# Variants of a minibinder against macrophage migration inhibitory factor

The starting design is an 86-residue minibinder that lays a four-stranded sheet against a mostly helical surface of macrophage migration inhibitory factor (MIF) from Bacillota.

Target: MPICQLKTNYPMDAAAREALLLDTATTAAELLNKPLAAVMAMLDPCDMRMNGTDDTVFFAEFRYVLPPEFSKEKQAFLDRFADRMLALFRQHTGVDPHRIYMQFTEMARESAWKYTGKD

Starting design: SNNSNGSGGYSVSLAKIEDEDGNKFAAIVFRQNGKYEAKLYDLNAQPLKAIIESKDAQELVDQVVAHVPESSKEKLRKKLEEVLAQ

This is the structural model for those sequences.
């Protein structure tokens, strides 16, 4: 059920957008011990500004249920998650690390609805 | 776009194929400052299969296709050569 919402003003063609989404989704699936099929990734190109300039910026929000194996070391897990995503976003866009924000939004399991029907 | 996006010959390309056996692969190819890196994905089962780095485009292609079944090699090689030829 991991959800990755990406926003950037970096111009990308369709192939570059698909590449970013694939790399983000697979990386999130690996970090959270989830199958790729469980990950939803989205990319919203938008007008953005930081420090008075529209030089490239990147915002990501990750919504997830914390894997139980990381409950005692949550901050270390999130630091690794952020490090992997930082490298990924820089590789795809060349964005300055100081112009990246990430929000990690933990969901309670009962608040993370998905369809579980057999049909 | 800003100068940091276009300087140094930076680009991101995607080569996707499906072979006759239903195997699906995607290779994301990053080009920067005369170097290549490819991330190869198996879209059916194993998301990330390999990361390949090379200073030579032909070597990159050879190494990427070495990670896929024989049924996929020619299609993936052809697609990689197409996206790298631009």
């Amino acid at each position: 059920m991991p959800i990755c919402q990406l926003k950037t003003n970096y111009p990308m063609d369709a192939a570059a957008r698909e590449a970013l989404l694939l790399d983000t989704a697979t990386t999130a699936a690996e970090l959270l011990n989830k199958p790729l099929a469980a990950v939803m990734a989205m990319l919203d190109p938008c007008d953005m500004r930081m420090n008075g300039t529209d030089d490239t910026v990147f915002f990501a929000e990750f919504r997830y249920v914390l894997p139980p194996e990381f409950s005692k070391e949550k901050q270390a897990f999130l630091d690794r998650f952020a490090d992997r995503m930082l490298a990924l976003f820089r590789q795809h866009t060349g964005v300055d690390p100081h112009r990246i924000y990430m929000q990690f939004t933990e969901m309670a399991r009962e608040s993370a609805w998905k369809y579980t029907g057999k049909d | 776009s800003n100068n940091s996006n276009g300087s140094g010959g930076y680009s991101v390309s995607l080569a996707k194929i499906e072979d006759e056996d239903g195997n699906k692969f995607a290779a994301i190819v990053f080009r920067q400052n005369g170097k290549y890196e490819a991330k190869l994905y198996d879209l059916n089962a194993q998301p990330l299969k390999a990361i390949i780095e090379s200073k030579d485009a032909q070597e990159l292609v050879d190494q990427v296709v070495a990670h896929v079944p024989e049924s996929s090699k020619e299609k993936l090689r052809k697609k990689l050569e197409e996206v790298l030829a631009q």

Binder residues Tyr10, Val12, Ile28 and Phe30 gather around target His92, while Glu37 and Lys39 hydrogen-bond to target Gln91. Binder Lys39 and Tyr41 engage target Asp23, and binder Leu14 and Lys16 meet target Glu18. Every structure and binding outcome here comes from computation, not experiment. Each mutant is compared with the template, the best design up to that point.

## 1. F30Y

Binder Phe30, on strand 2, rests against target Gln91 and His92. With tyrosine in its place, the mutant scores below the template. The ring keeps both contacts, and new hydrogen bonds reach target Asp23 and His92. These may not repay the cost of removing a hydroxyl group from water.

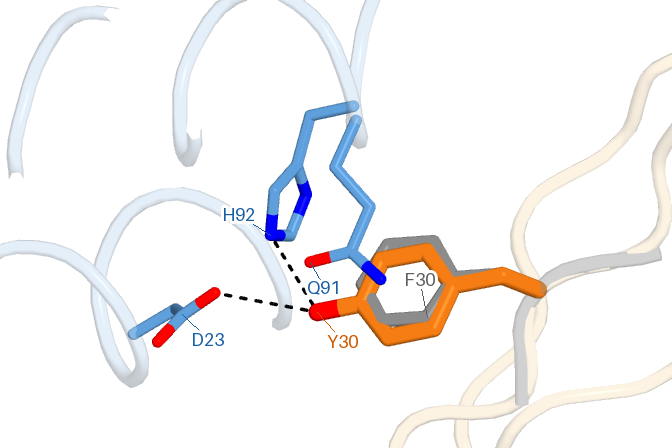
F30Y beside target Asp23, Gln91 and His92, with the old side chain gray, the new one orange and target residues blue. These views use one predicted model apiece and draw its polar contacts as dashes; the text follows the consensus of the predictions, so the two can differ.

## 2. S1Y

Tyrosine replaces the binder's N-terminal Ser1, which has no lasting contact with MIF. Predicted affinity is essentially unchanged. The ring finds no stable partner either, so its extra surface probably goes unused.

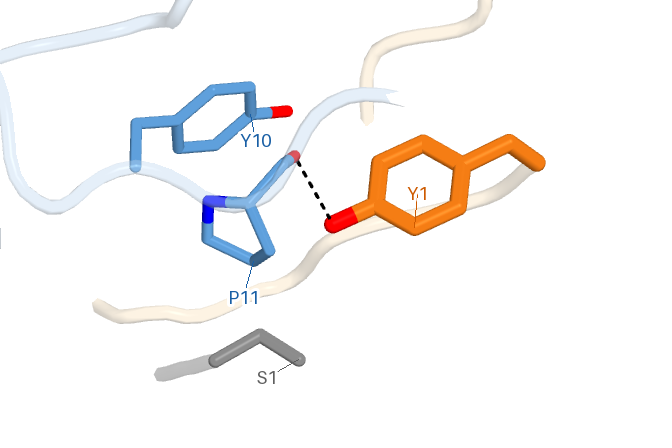
S1Y with target Tyr10 and Pro11, the old binder superimposed on the new pose.

## 3. Y10L

Binder Tyr10, a loop residue that touches target His92 and hydrogen-bonds to the backbone of Gln91, becomes leucine. The modelled interface improves, and this mutant becomes the template. Leu10 gives up both interactions and lies against target Thr93. A smaller, nonpolar side chain may fit this helix end well enough to outweigh the lost hydrogen bond.

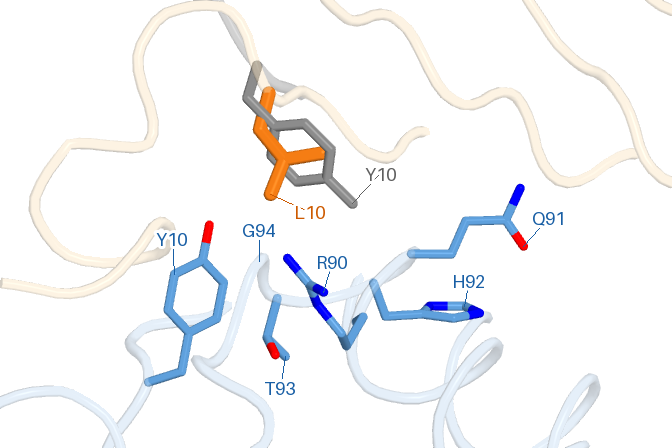
Y10L in the binder, with target Tyr10 and the stretch from Arg90 to Gly94.

## 4. F30S

Serine removes the ring that binder Phe30 presents to target Gln91 and His92. Predicted affinity falls sharply. The binder can no longer be placed reliably on MIF, so no new contacts can be assigned. The ring's broad surface is probably needed to seat the sheet.

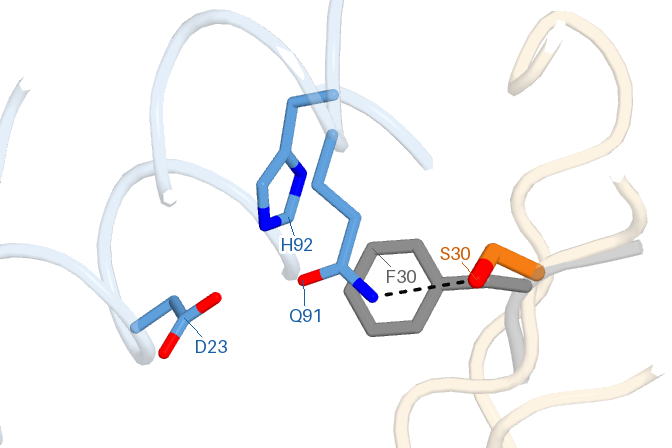
F30S with target Asp23, Gln91 and His92.

## 5. E37V

On strand 3, binder Glu37 hydrogen-bonds to target Gln91. Changing it to valine is predicted to weaken binding greatly. Val37 makes no persistent contact, the binder shifts, and its Ile28 and Phe30 both lose target His92. The hydrogen bond, which valine's side chain cannot form, may hold the neighbouring hydrophobic residues in register.

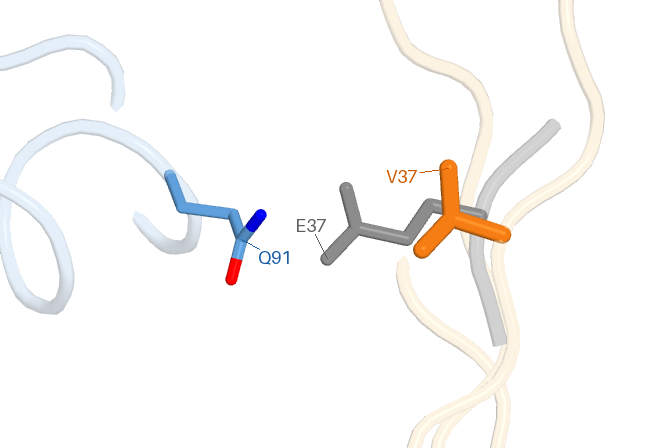
E37V alongside target Gln91.

## 6. S4N

Binder Ser4, a loop residue without a regular partner on MIF, becomes asparagine. The mutant scores about level with the template. Asn4 is equally unengaged, and exchanging small polar groups here appears to matter little.

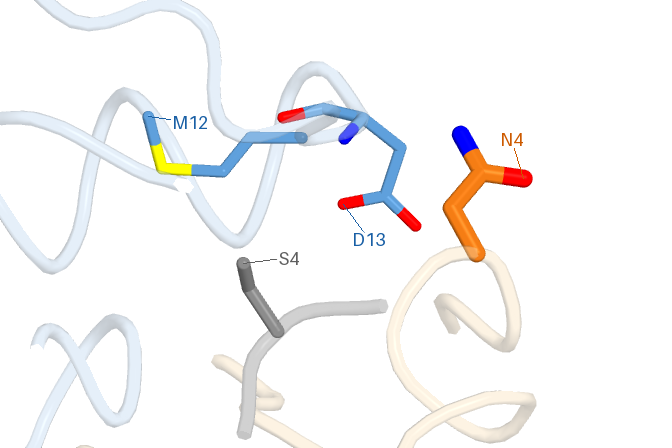
S4N with target Met12 and Asp13, the old binder overlaid on the new pose.

## 7. F30L

Leucine takes the place of binder Phe30 against target Gln91 and His92. The modelled interface deteriorates. Leu30 still reaches both residues, but binder Ile28 loses its contact with His92. Hydrophobicity alone seems insufficient, perhaps because a flat ring supports the surrounding packing better than a branched chain does.

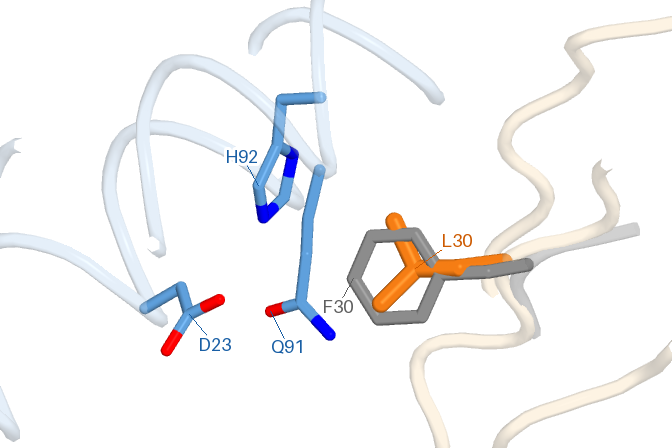
F30L next to target Asp23, Gln91 and His92.

## 8. K49V

Binder Lys49, on strand 4, has no sustained contact with the target and is changed to valine. Predicted affinity rises, and the change joins Y10L in the template. Val49 does not engage MIF either, so the contacts leave this gain unexplained. Valine's preference for β-strands might steady the binder's sheet.

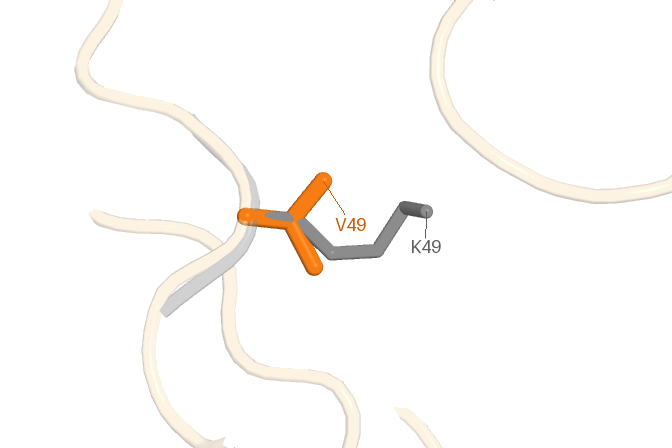
K49V, with no target residue near enough to show.

## 9. P47K

Also on strand 4, binder Pro47 leans on target Thr26. The lysine mutant scores above the template and is carried forward. Lys47 only grazes target Leu36, while binder Gln46 gains a contact with target Ala37 and binder Leu43 loses one with target Leu22. Since the lysine touches so little, the benefit may come from freeing the backbone of proline's constraint.

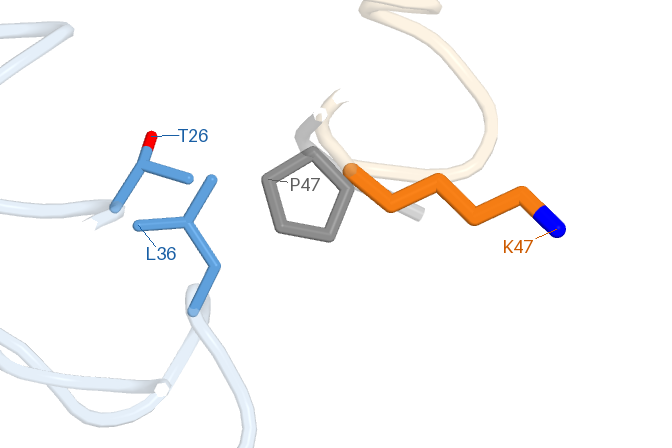
P47K with target Thr26 and Leu36.

## 10. K39Q

Binder Lys39, on strand 3, lies against target Asp23, forms a salt bridge with it and hydrogen-bonds to target Gln91. Glutamine here is predicted to weaken binding. Gln39 keeps the bond to Gln91 but loses Asp23, while binder Leu43 regains target Leu22. The missing charge pair is the likely cost.

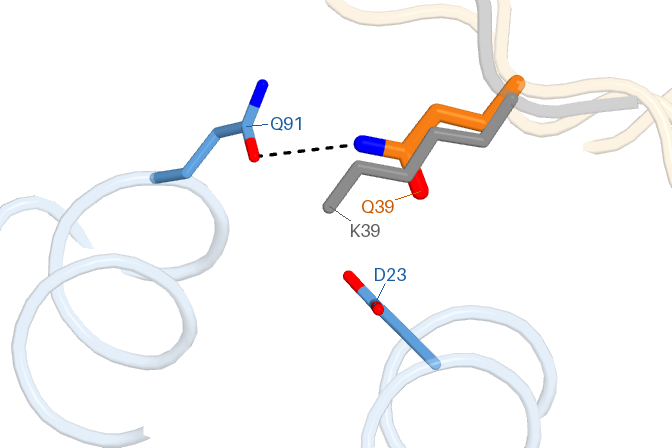
K39Q beside target Asp23 and Gln91.

## 11. I28L

Binder Ile28, which contacts target Ala19 and His92 from strand 2, is exchanged for its isomer leucine. Predicted affinity falls. Leu28 retains Ala19 but meets target Asp23 instead of His92. Moving the branch point apparently turns nonpolar surface away from the histidine ring and toward a less suitable, charged neighbour.

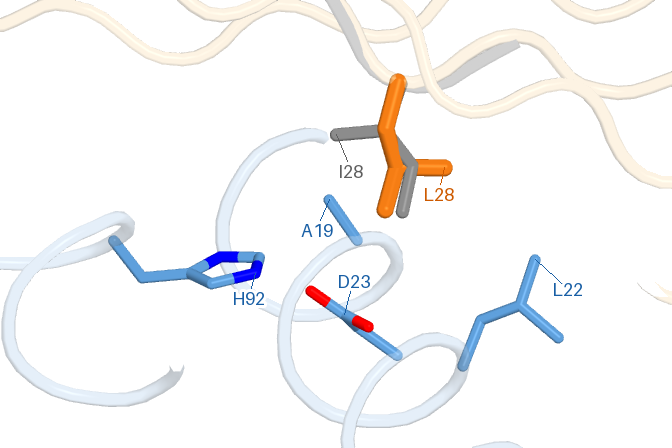
I28L with target Ala19, Leu22, Asp23 and His92.

## 12. V12H

From strand 1, binder Val12 sits against target His92. With histidine here, the modelled interface deteriorates markedly. His12 still touches His92 and binder Leu43 recovers target Leu22, but binder Leu10 loses target Thr93. The larger, more polar ring may crowd a space suited to valine and displace the adjacent loop.

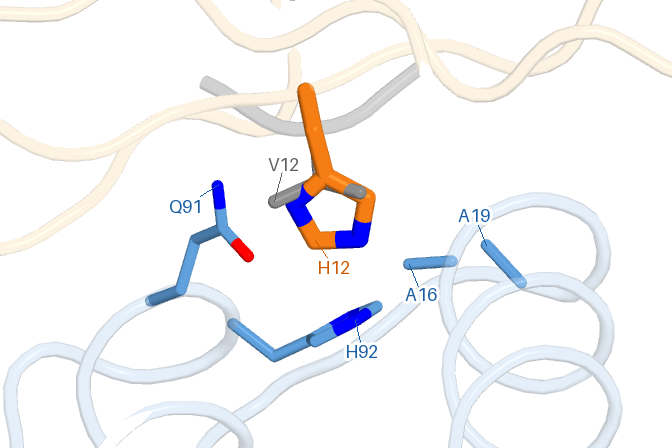
V12H with target Ala16, Ala19, Gln91 and His92.

## 13. N2I

Isoleucine replaces binder Asn2, a loop residue that does not consistently meet MIF. The modelled interface is of much the same quality. Ile2 also stays free of the target. Binder Leu43 again touches target Leu22, which suggests that this contact carries little weight.

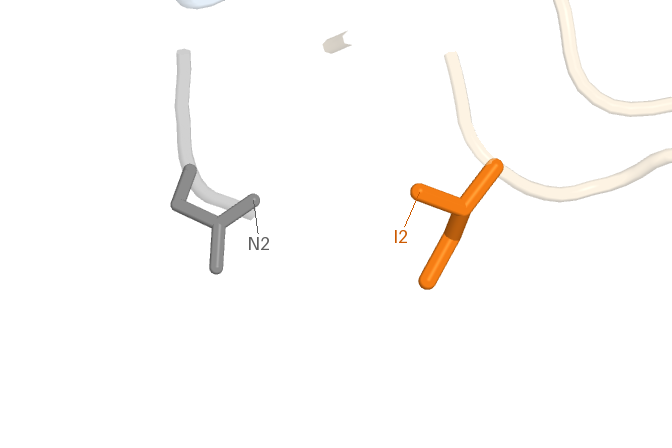
N2I, with the old binder superimposed on the new pose and no target residue within drawing range.

## 14. F30T

Binder Phe30, in contact with target Gln91 and His92, becomes threonine. This mutant scores far below the template. Thr30 touches and hydrogen-bonds to Gln91 but misses His92, and binder Ile28 trades His92 for target Leu22 and Asp23. As with serine, a short polar side chain seems unable to stand in for the ring.

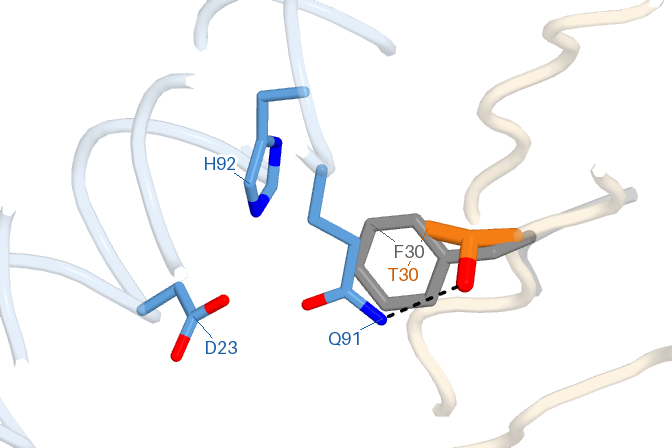
F30T alongside target Asp23, Gln91 and His92.

## 15. S7D

Aspartate adds a negative charge at binder Ser7, which has no stable target partner. Predicted binding stays about the same. Asp7 forms no lasting interaction, although binder Leu43 returns to target Leu22. The charge probably remains in solvent.

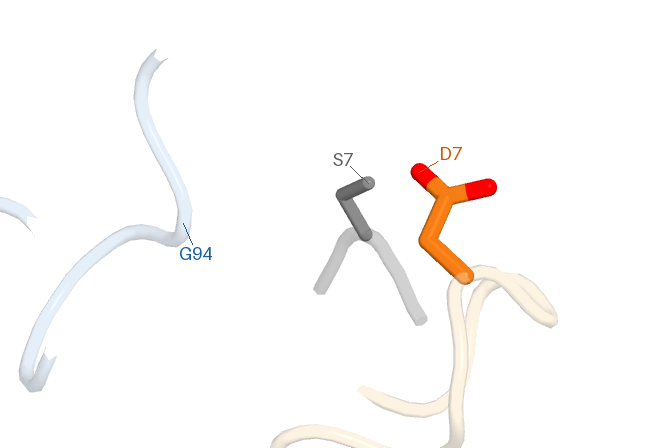
S7D with target Gly94.

## 16. N3Y

Binder Asn3, another loop residue lacking a persistent contact, is changed to tyrosine. The mutant scores on a par with the template. Tyr3 does not settle on MIF, consistent with a mobile N-terminal segment.

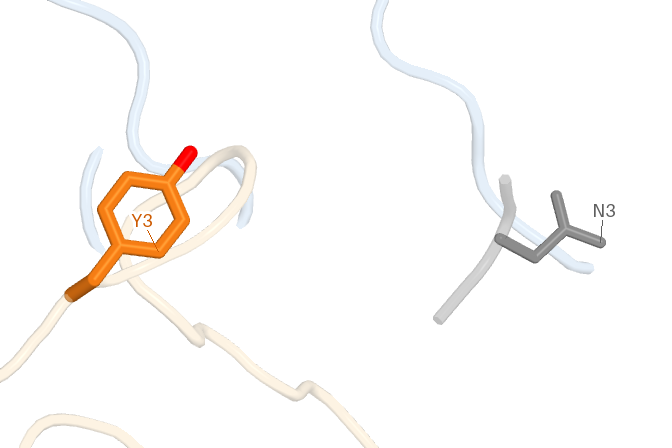
N3Y, with the old binder overlaid on the new pose and no target residue close enough to appear.

## 17. K39R

Arginine preserves the positive charge of binder Lys39, which links target Asp23 and Gln91. Predicted affinity falls steeply. Arg39 merely brushes the two residues, without the salt bridge or the hydrogen bond. Its bulky guanidinium group probably cannot fit where lysine's amine does, which would explain why it fares worse than glutamine, where one bond survives.

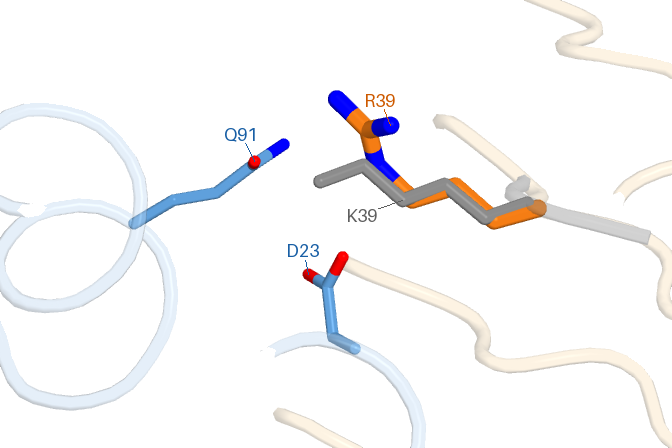
K39R next to target Asp23 and Gln91.

## 18. N5S

Binder Asn5 touches target Tyr10 and hydrogen-bonds to target Thr56 in the starting design, but holds neither contact in the template. Changing it to serine leaves predicted affinity about where it is. Ser5 is likewise unengaged, so there is presumably little to lose.

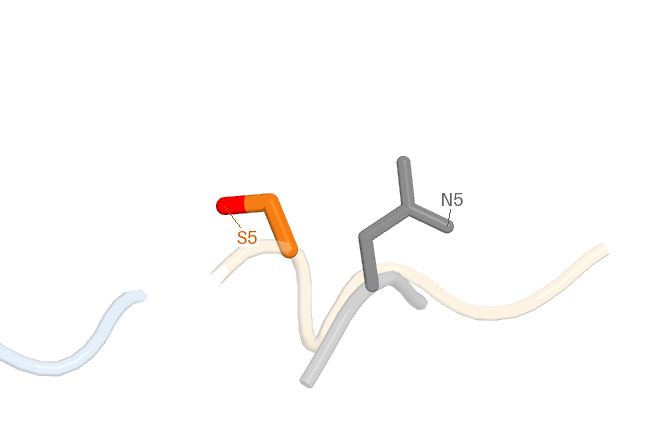
N5S, with no target residue near enough to draw.

## The final design and what the predictions favor

The best design of the series is Y10L/P47K/K49V. It scores far above the starting design, and its interface is modelled with confidence.

Final design: SNNSNGSGGLSVSLAKIEDEDGNKFAAIVFRQNGKYEAKLYDLNAQKLVAIIESKDAQELVDQVVAHVPESSKEKLRKKLEEVLAQ

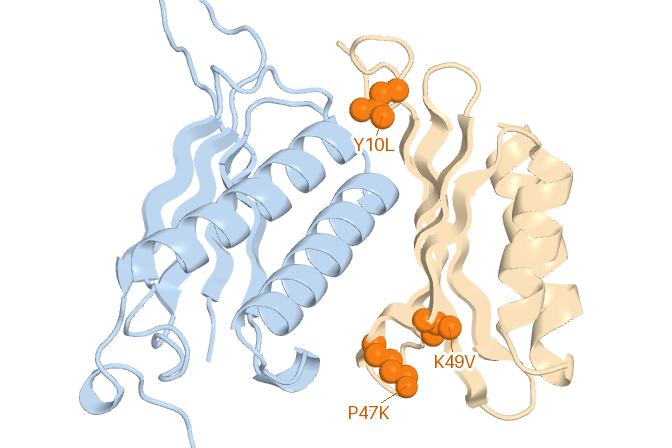
The final complex, with MIF pale blue, the binder pale orange and side chains that differ from the start as orange spheres.

The predictions favor a closely fitted nonpolar cluster around target His92: a compact valine at binder position 12, isoleucine at 28 and phenylalanine at 30, with leucine at 10 against target Thr93. Shape appears to matter as much as hydrophobicity, since leucine at 28 and leucine or tyrosine at 30 all score lower.

Beside this cluster, the models favor precise polar partners: binder Glu37 for target Gln91, and binder Lys39 for both Gln91 and Asp23. The final design also keeps the salt bridge from binder Lys16 to target Glu18 and the hydrogen bond from binder Tyr41 to target Asp23, though no mutant tests them. On strand 4, Lys47 and Val49 are preferred, possibly for their effect on the backbone, while the changes tried in the binder's first seven residues make little difference.

The changes most to avoid, by these predictions, are a small polar residue at binder position 30, a bulky polar ring at 12, a nonpolar replacement such as valine at 37 and arginine at 39, even though it keeps the charge.